# A minibinder for the TNase-like domain of LCL3

The target is the TNase-like domain of the probable endonuclease LCL3 from the rice blast fungus, Pyricularia oryzae. The binding site mixes arginines with hydrophobic side chains.

Target sequence: RSLFGRVTSVGDGDNFHLFHTPGGRLAGWSWLRSIPTERKALKGKTIPVRIAGVDAPEAAHFGREAQPFSAEALEFLKSYILGRDVRTYIYRRDQYERVVGTVWVRRWLLRKDVGLEMIKRGLATVYDAKIGAEFGGLEEKYRAAEAKAKLKKLGMWGA

Starting minibinder, 72 residues: NKKKKILFFLISLFLNLEDEKEARGEDIIEKYENGEYENEEEMYEDIKEYFELQKQMGIVMKLIIIVIIKLQ

The predicted pose of the binder on its target:
Amino acid sequence: RSLFGRVTSVGDGDNFHLFHTPGGRLAGWSWLRSIPTERKALKGKTIPVRIAGVDAPEAAHFGREAQPFSAEALEFLKSYILGRDVRTYIYRRDQYERVVGTVWVRRWLLRKDVGLEMIKRGLATVYDAKIGAEFGGLEEKYRAAEAKAKLKKLGMWGA
Amino acid sequence: NKKKKILFFLISLFLNLEDEKEARGEDIIEKYENGEYENEEEMYEDIKEYFELQKQMGIVMKLIIIVIIKLQ
């Protein structure tokens, strides 16, 4: 099962909000039906999404400093998906009512696995939750990509 | 500029059709593997919709080719 929609905001390096546009351009989205861009128009109309299988460095919050590379991970995710259409293959909802799934973005003629691309660049780690971590069969691919990023000392692995 | 804009729109539409067809295919496989189809008619309707997307892709591809020829 999947959701198709426009990324309207990026929270940190592993979560974002989606405006649901079922059917995409076929259903008239962006040419017959408008996609809201303003914060007021989007209030209560977006779906929180957590990228499955990856864990990005956390930004600063109450009394805690940002983890190294949190800004780089956030900047990458924003540049990669913000304002673009994505398809999220859903595995579950988490305790915060977020949709947890594998996220695919179309970058021109190619579709890219967003979580995998962050791992490849050393901007996220494989999410090491024991029970309940869902990869949709991608765990080995993600772990291999992480190991390669470590060997190449990319991103956080270069420190 | 007008012909290039039409070409870009058609390519975008074609790519959207491809994505919808793939998502439909994945959903059919998932339903089949999870035993979510209650009868063969339900599965047949999903398969028919999948192939309808494929027909629409063929139509859009023909339009793309026509526009490309006219850009020459």

On the target, Arg25 and Leu26 lie in a helix, Arg87, Tyr89, Arg106 and Arg111 in strands, and Arg1, Gly23, Trp108 and Leu109 in loops. The binder meets this surface with its first helix. All structures and effects on binding described here are computed, so they are plausible estimates rather than measurements.

## The contact face of helix 1

The variant with S12Y and L17F is predicted to bind more weakly than the starting design. Originally, binder Ser12 rests against target Arg25, and binder Leu17 against target Leu26. With aromatic rings at both positions, the binder cannot be placed reliably. Added bulk is a possible cause, but the pair does not show which edit matters.

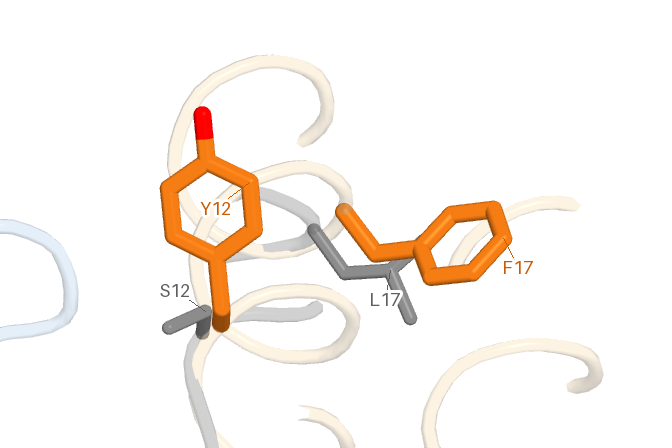
S12Y and L17F with the old binder laid onto the new pose, old side chains in gray and new ones in orange; target residues, blue in other close-ups, are too distant to be drawn. Only one of the repeated predictions is pictured each time, with dashes for its possible hydrogen bonds; the description keeps to bonds found in a majority of the models.

F8M with L13R also decreases predicted affinity. Binder Phe8 starts out against target Trp108, and binder Leu13 against target Arg25 and Leu26, whereas the variant has no dependable pose. Losing the aromatic pairing could hurt, as could bringing a positive charge near an arginine.

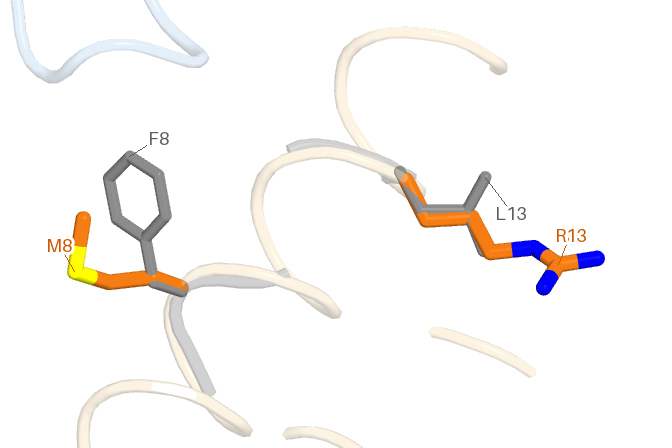
L13R and F8M with the old binder laid onto the new pose and no target residue near enough to draw.

With D19Q and K31Q, predicted binding is reduced, and the starting sequence remains the working design. Binder Asp19 forms salt bridges with target Arg87 and Arg111, while binder Lys31, farther along the helix, has no lasting contact. The variant's placement is uncertain. Neutralizing the aspartate is the likelier cause, since glutamine cannot form an ion pair, but that edit is not tested alone.

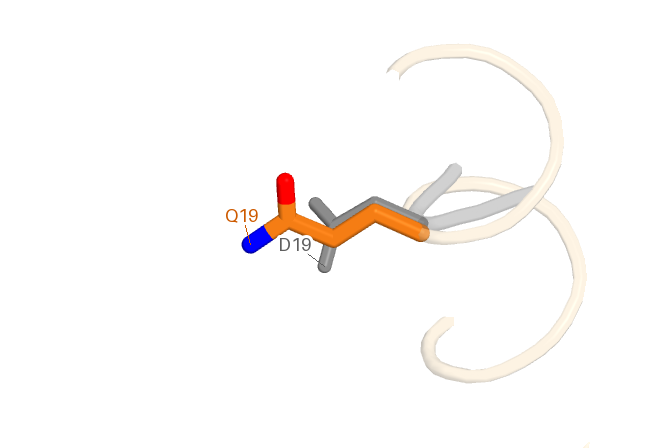
D19Q with the old binder overlaid on the new pose and no target residue within drawing range.

The edit N16D gives a large predicted gain. Binder Asn16 hydrogen-bonds to the backbone of target Arg25 and Leu26. Aspartate still touches that leucine, but instead forms salt bridges with target Arg25 and Arg106. Binder Ser12 also gains a backbone hydrogen bond to target Arg25, while binder Leu13 loses its contacts and binder Glu18 gives up its salt bridge to target Arg106. Aspartate and asparagine are nearly the same shape, so the benefit probably comes from placing a negative charge between the arginines. N16D enters the working design.

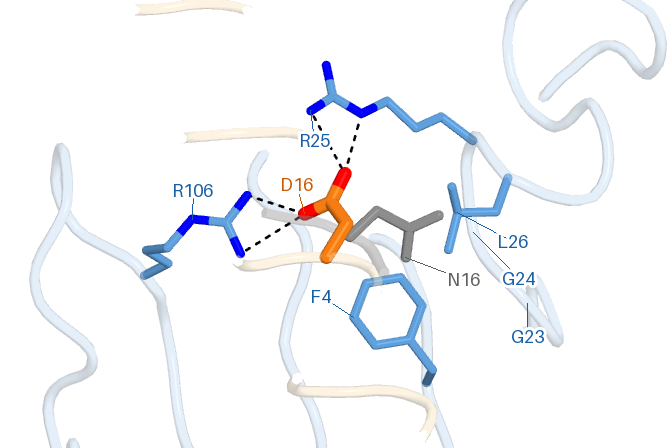
N16D among target Phe4, Gly23, Gly24, Arg25, Leu26 and Arg106.

## Around target Arg87, Arg106 and Arg111

E22K with N39S leaves predicted binding essentially unchanged, and neither edit is kept. Binder Glu22 pairs with target Arg111, and the lysine puts a like charge there instead. Binder position 39, in a loop, has no stable contact either way. Binder Glu26 leaves target Tyr89, and binder Ser12 gains a backbone hydrogen bond to target Arg106. The tolerated charge reversal suggests that this salt bridge contributes little.

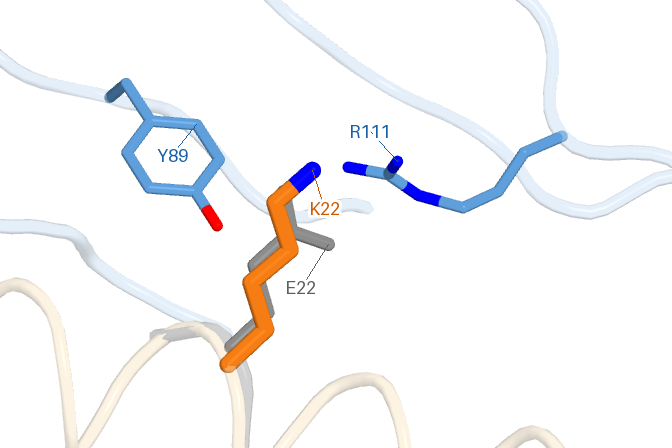
E22K beside target Tyr89 and Arg111.

The variant carrying L15I and A23W is expected to be a much weaker binder. In the working design, binder Leu15 lies against target Arg106 and Leu109, and binder Ala23 against target Arg87. No trustworthy pose emerges after the edits. Tryptophan may not fit the alanine's space, and isoleucine branches closer to the backbone than leucine, so either could disturb the packing.

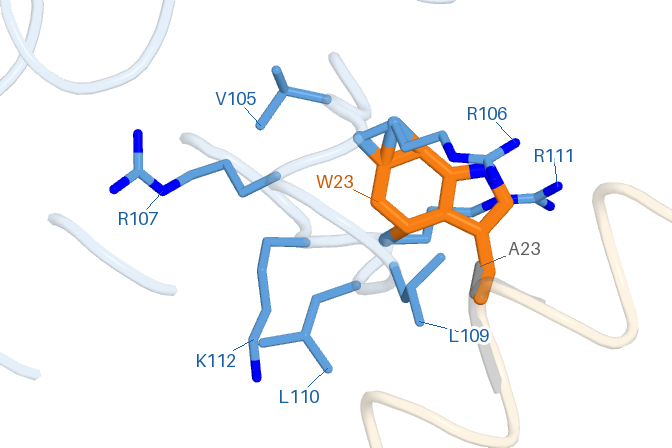
A23W with the old binder laid onto the new pose, near target residues including Arg106, Leu109 and Arg111.

E20Q causes a large predicted loss. Binder Glu20 forms a salt bridge with target Arg87 and touches target Gly23 and Leu26. Glutamine stays against the glycine and hydrogen-bonds to its backbone, but lacks the ion pair. Binder Ser12 and Asp16 also lose their bonds to target Arg25, although binder Leu13 returns to target Leu26. Because this lone edit preserves size, the negative charge appears to be what matters, perhaps by holding the helix in position.

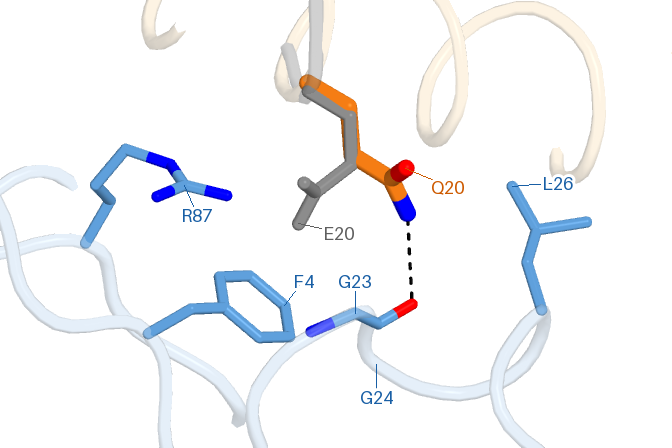
E20Q with target Phe4, Gly23, Gly24, Leu26 and Arg87.

Combining E18M and Y44E sharply decreases predicted affinity. Neither binder Glu18 in helix 1 nor binder Tyr44 in helix 2 consistently touches the target in the working design, yet the variant cannot be positioned with confidence. The contacts do not explain this. Replacing a tyrosine with a charged residue might disturb the binder's own fold.

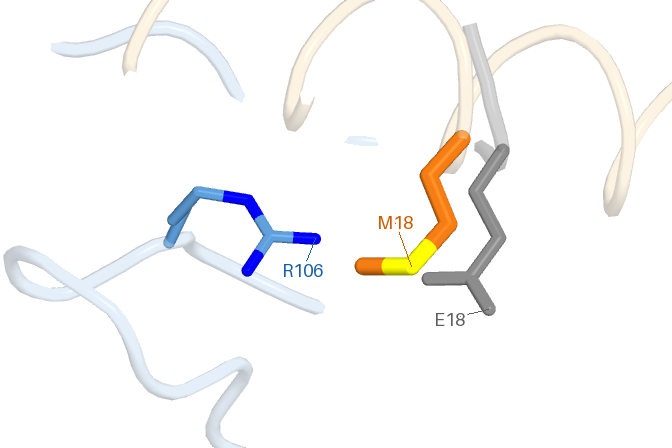
E18M near target Arg106.

## Around target Arg25, Leu26 and Leu109

With L17F alone, predicted affinity stays about level, and the edit is not adopted. At binder position 17, phenylalanine leans on target Leu26 just as leucine does, so there seems to be room for a larger hydrophobic group. This casts suspicion on S12Y in the earlier pairing, although that variant lacked N16D.

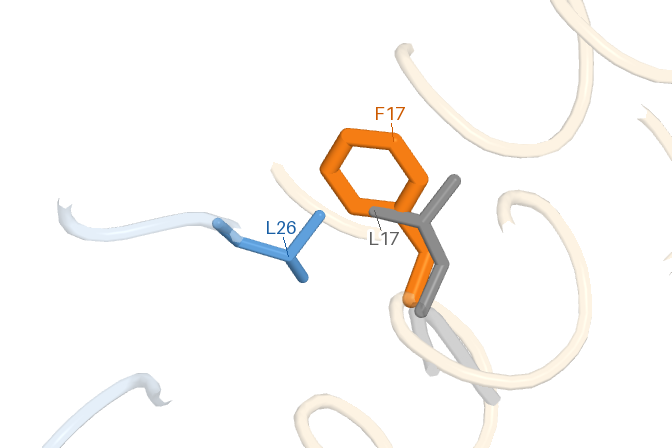
L17F next to target Leu26.

F9M with L17I is predicted to bind about as tightly as the working design, which stays as it is. Binder Phe9 only grazes target Arg25, and methionine makes no persistent contact. Binder Ile17 maintains the contact with target Leu26. Elsewhere, binder Ala23 reaches target Tyr89, binder Ser12 loses its hydrogen bonds to target Arg25, and binder Asp16 moves off target Leu26. Those serine bonds apparently can be lost without a net cost.

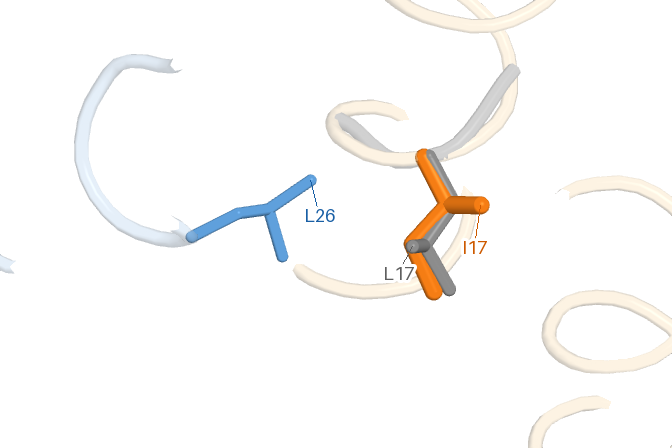
L17I next to target Leu26.

I11W makes no appreciable difference to predicted binding and is not carried forward. Both side chains at binder position 11 sit against target Leu109. Binder Ser12 adds a backbone hydrogen bond to target Arg106, and binder Ala23 meets target Tyr89. Isoleucine seems to supply enough hydrophobic surface here already.

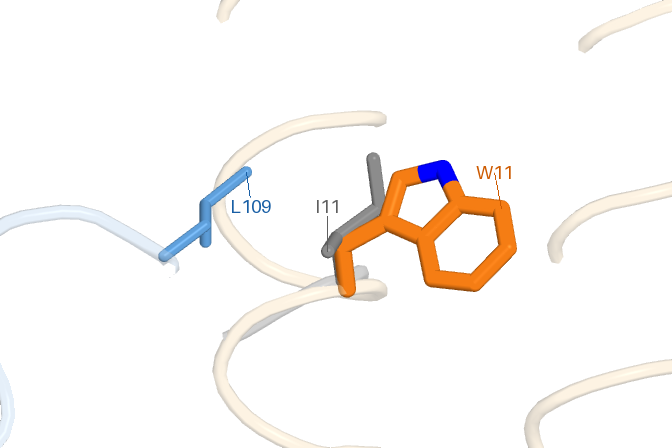
I11W beside target Leu109.

The variant with S12E and R24Q is predicted to bind far more weakly. Binder Ser12 hydrogen-bonds to target Arg25 through both backbone and side chain. Glutamate keeps the backbone bond and makes a salt bridge, while binder position 24 stays out of steady contact. Further salt bridges link binder Glu18 to target Arg106 and binder Glu30 to target Arg1. However, binder Asp16 loses target Arg106, binder Asp19 loses target Arg111, and binder Leu15 leaves target Leu109. The new ion pairs may come at the expense of more valuable contacts.

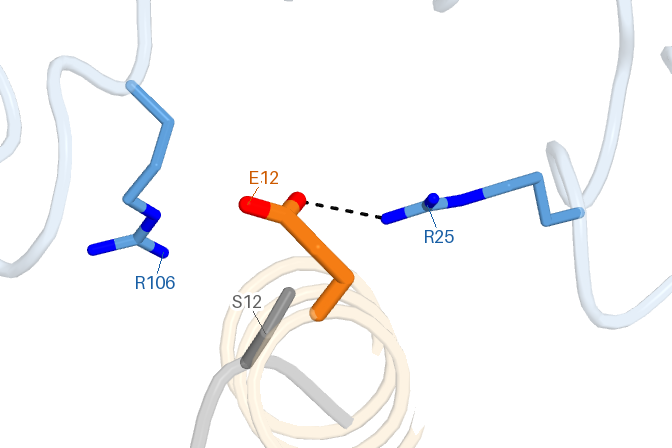
S12E with target Arg25 and Arg106.

Predicted binding is effectively unchanged by F9Q, so the working design keeps its phenylalanine. Either side chain at binder position 9 merely brushes target Arg25, and no other contact changes. Together with the methionine variant, this suggests a peripheral position with little chemical preference.

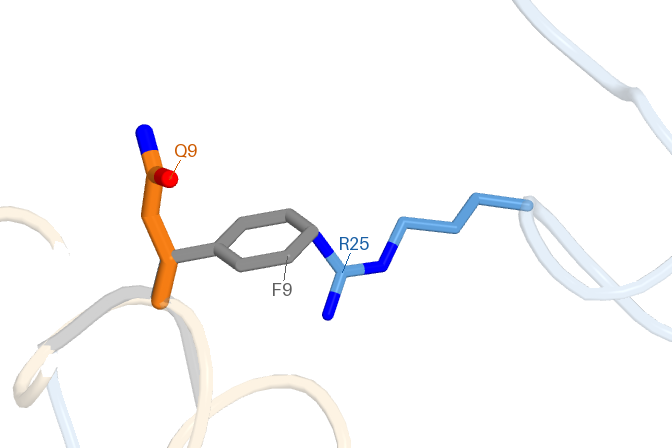
F9Q near target Arg25.

## Helix 2 and the length of helix 1

E33K with M57K slightly increases predicted affinity, and both edits join the working design. Binder positions 33, in helix 1, and 57, in helix 2, have no sustained contact with the target before or after. The contacts offer no explanation, and the small gain cannot be assigned to either lysine.

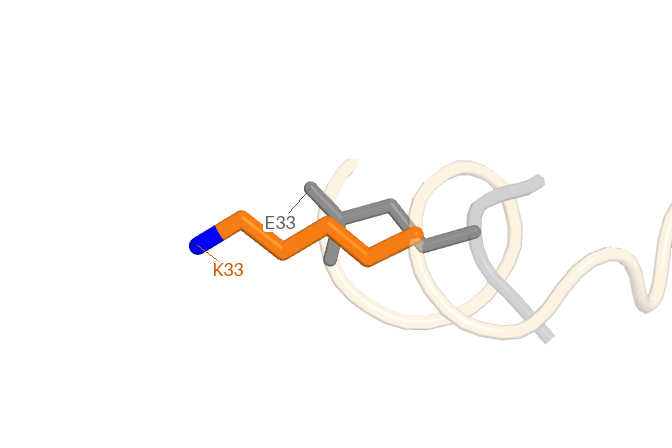
E33K, with no target residue close enough to be drawn.

M61I reduces predicted binding. Neither methionine nor isoleucine at this position in the binder's helix 2 steadily engages the target, so any cause is presumably indirect. A stiffer, branched side chain may fit less well within the binder.

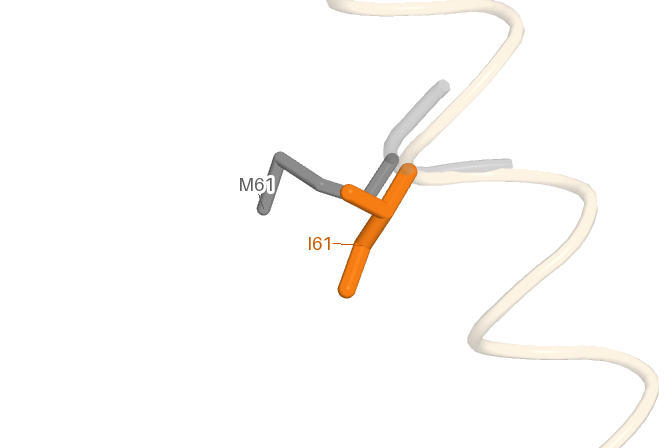
M61I, with no target residue within drawing range.

Pairing S12E with E20D brings a large predicted loss. In the working design, binder Ser12 hydrogen-bonds to target Arg25 and binder Glu20 pairs with target Arg87, but the variant's pose is too uncertain to assign contacts. Aspartate keeps the charge with a shorter reach, which might weaken that pairing. S12E also appears in an earlier predicted loss, however, so E20D cannot be singled out.

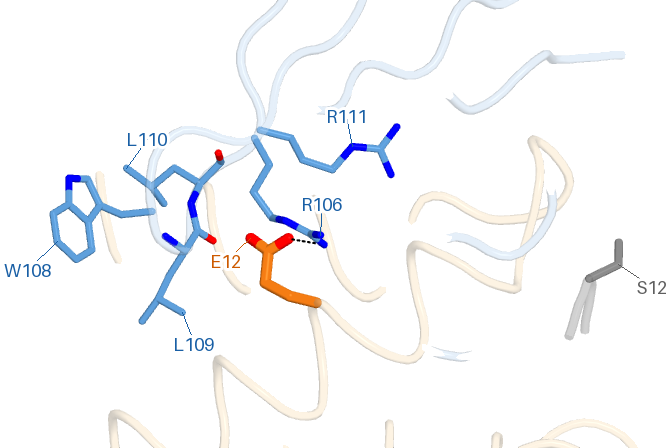
S12E with the old binder laid onto the new pose, near target Arg106, Trp108, Leu109, Leu110 and Arg111.

The variant with S12E and K57M is expected to be a weaker binder. K57M restores the original methionine in helix 2, still without a stable target contact. Binder Glu12 trades the serine's hydrogen bonds for a salt bridge with target Arg25, and binder Glu30 settles against target Arg1. Meanwhile, binder Phe8 and Ile11 leave target Leu109, and binder Asp16 again loses target Arg106. Every variant containing S12E shows a predicted loss, which suggests that the longer acid unsettles its neighbors, though it is never tested alone.

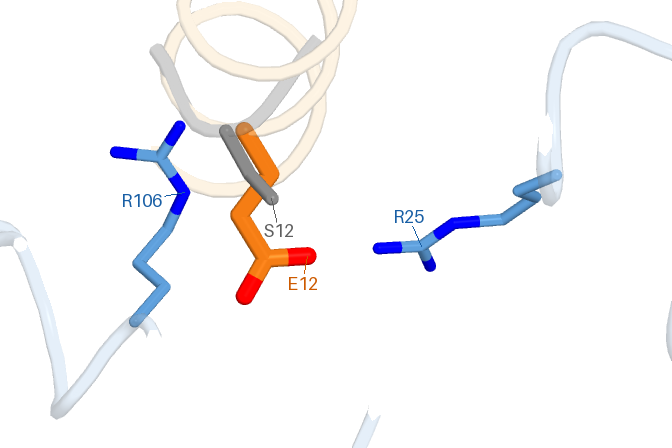
S12E beside target Arg25 and Arg106.

L17I with Q56M is predicted to bind slightly more tightly, and both edits are carried forward. Binder Ile17 rests on target Leu26 as the leucine did. In helix 2, binder Met56 makes glancing contact with the same residue, where glutamine had no regular partner. Binder Asp16 no longer touches target Leu26, nor binder Glu20 target Gly23. Better hydrophobic cover of the target leucine may explain the gain. L17I made no difference alongside F9M, but neither of the present edits is isolated.

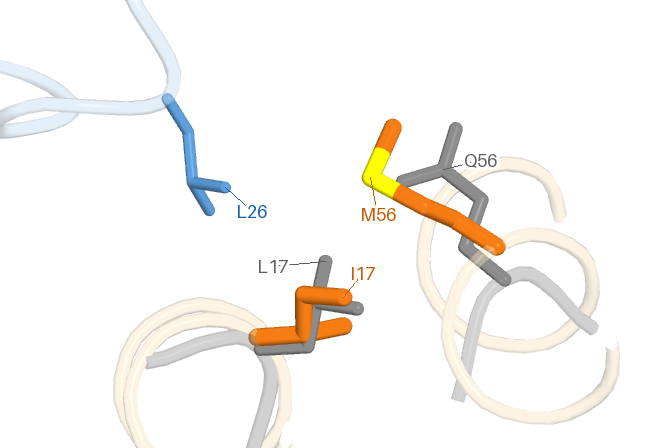
L17I and Q56M with target Leu26.

## The interface as a whole

The best design overall carries N16D, L17I, E33K, Q56M and M57K. It is predicted to bind much more tightly than the starting design, with N16D the only large step, and confidence in its modelled interface is moderate.

Final sequence: NKKKKILFFLISLFLDIEDEKEARGEDIIEKYKNGEYENEEEMYEDIKEYFELQKMKGIVMKLIIIVIIKLQ

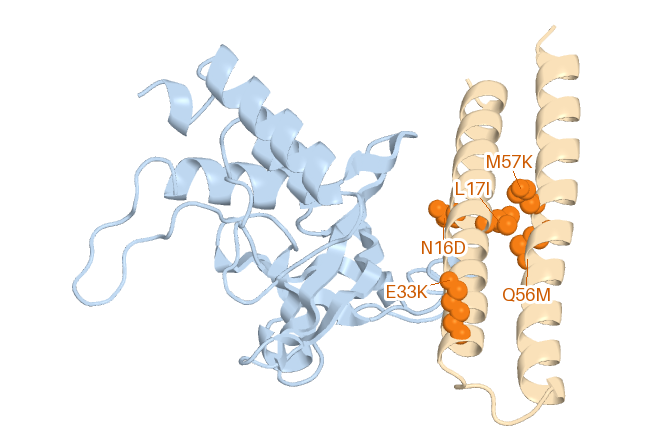
The whole final complex, with the target in pale blue, the binder in pale orange and side chains that differ from the start as orange spheres.

The predictions favor a helix that presents well-placed acids to the target's arginines. The clearest cases are binder Asp16, between target Arg25 and Arg106, and binder Glu20, facing target Arg87. Binder Asp19, which bridges target Arg87 and Arg111, probably belongs with them, whereas the charge at binder position 22 appears dispensable.

Around these acids, the predictions favor keeping binder Phe8 and Leu15 against the target's Trp108 and Leu109 patch, and small residues at binder positions 12 and 23, although this evidence comes from paired edits. Binder positions 11 and 17 accept hydrophobic side chains of different sizes, and position 9 also tolerates a polar one. The predictions argue against neutral amides in place of the central acids, against tyrosine or glutamate at binder position 12, and against tryptophan at 23. They also caution against treating residues outside the interface, such as binder Met61, as free to change.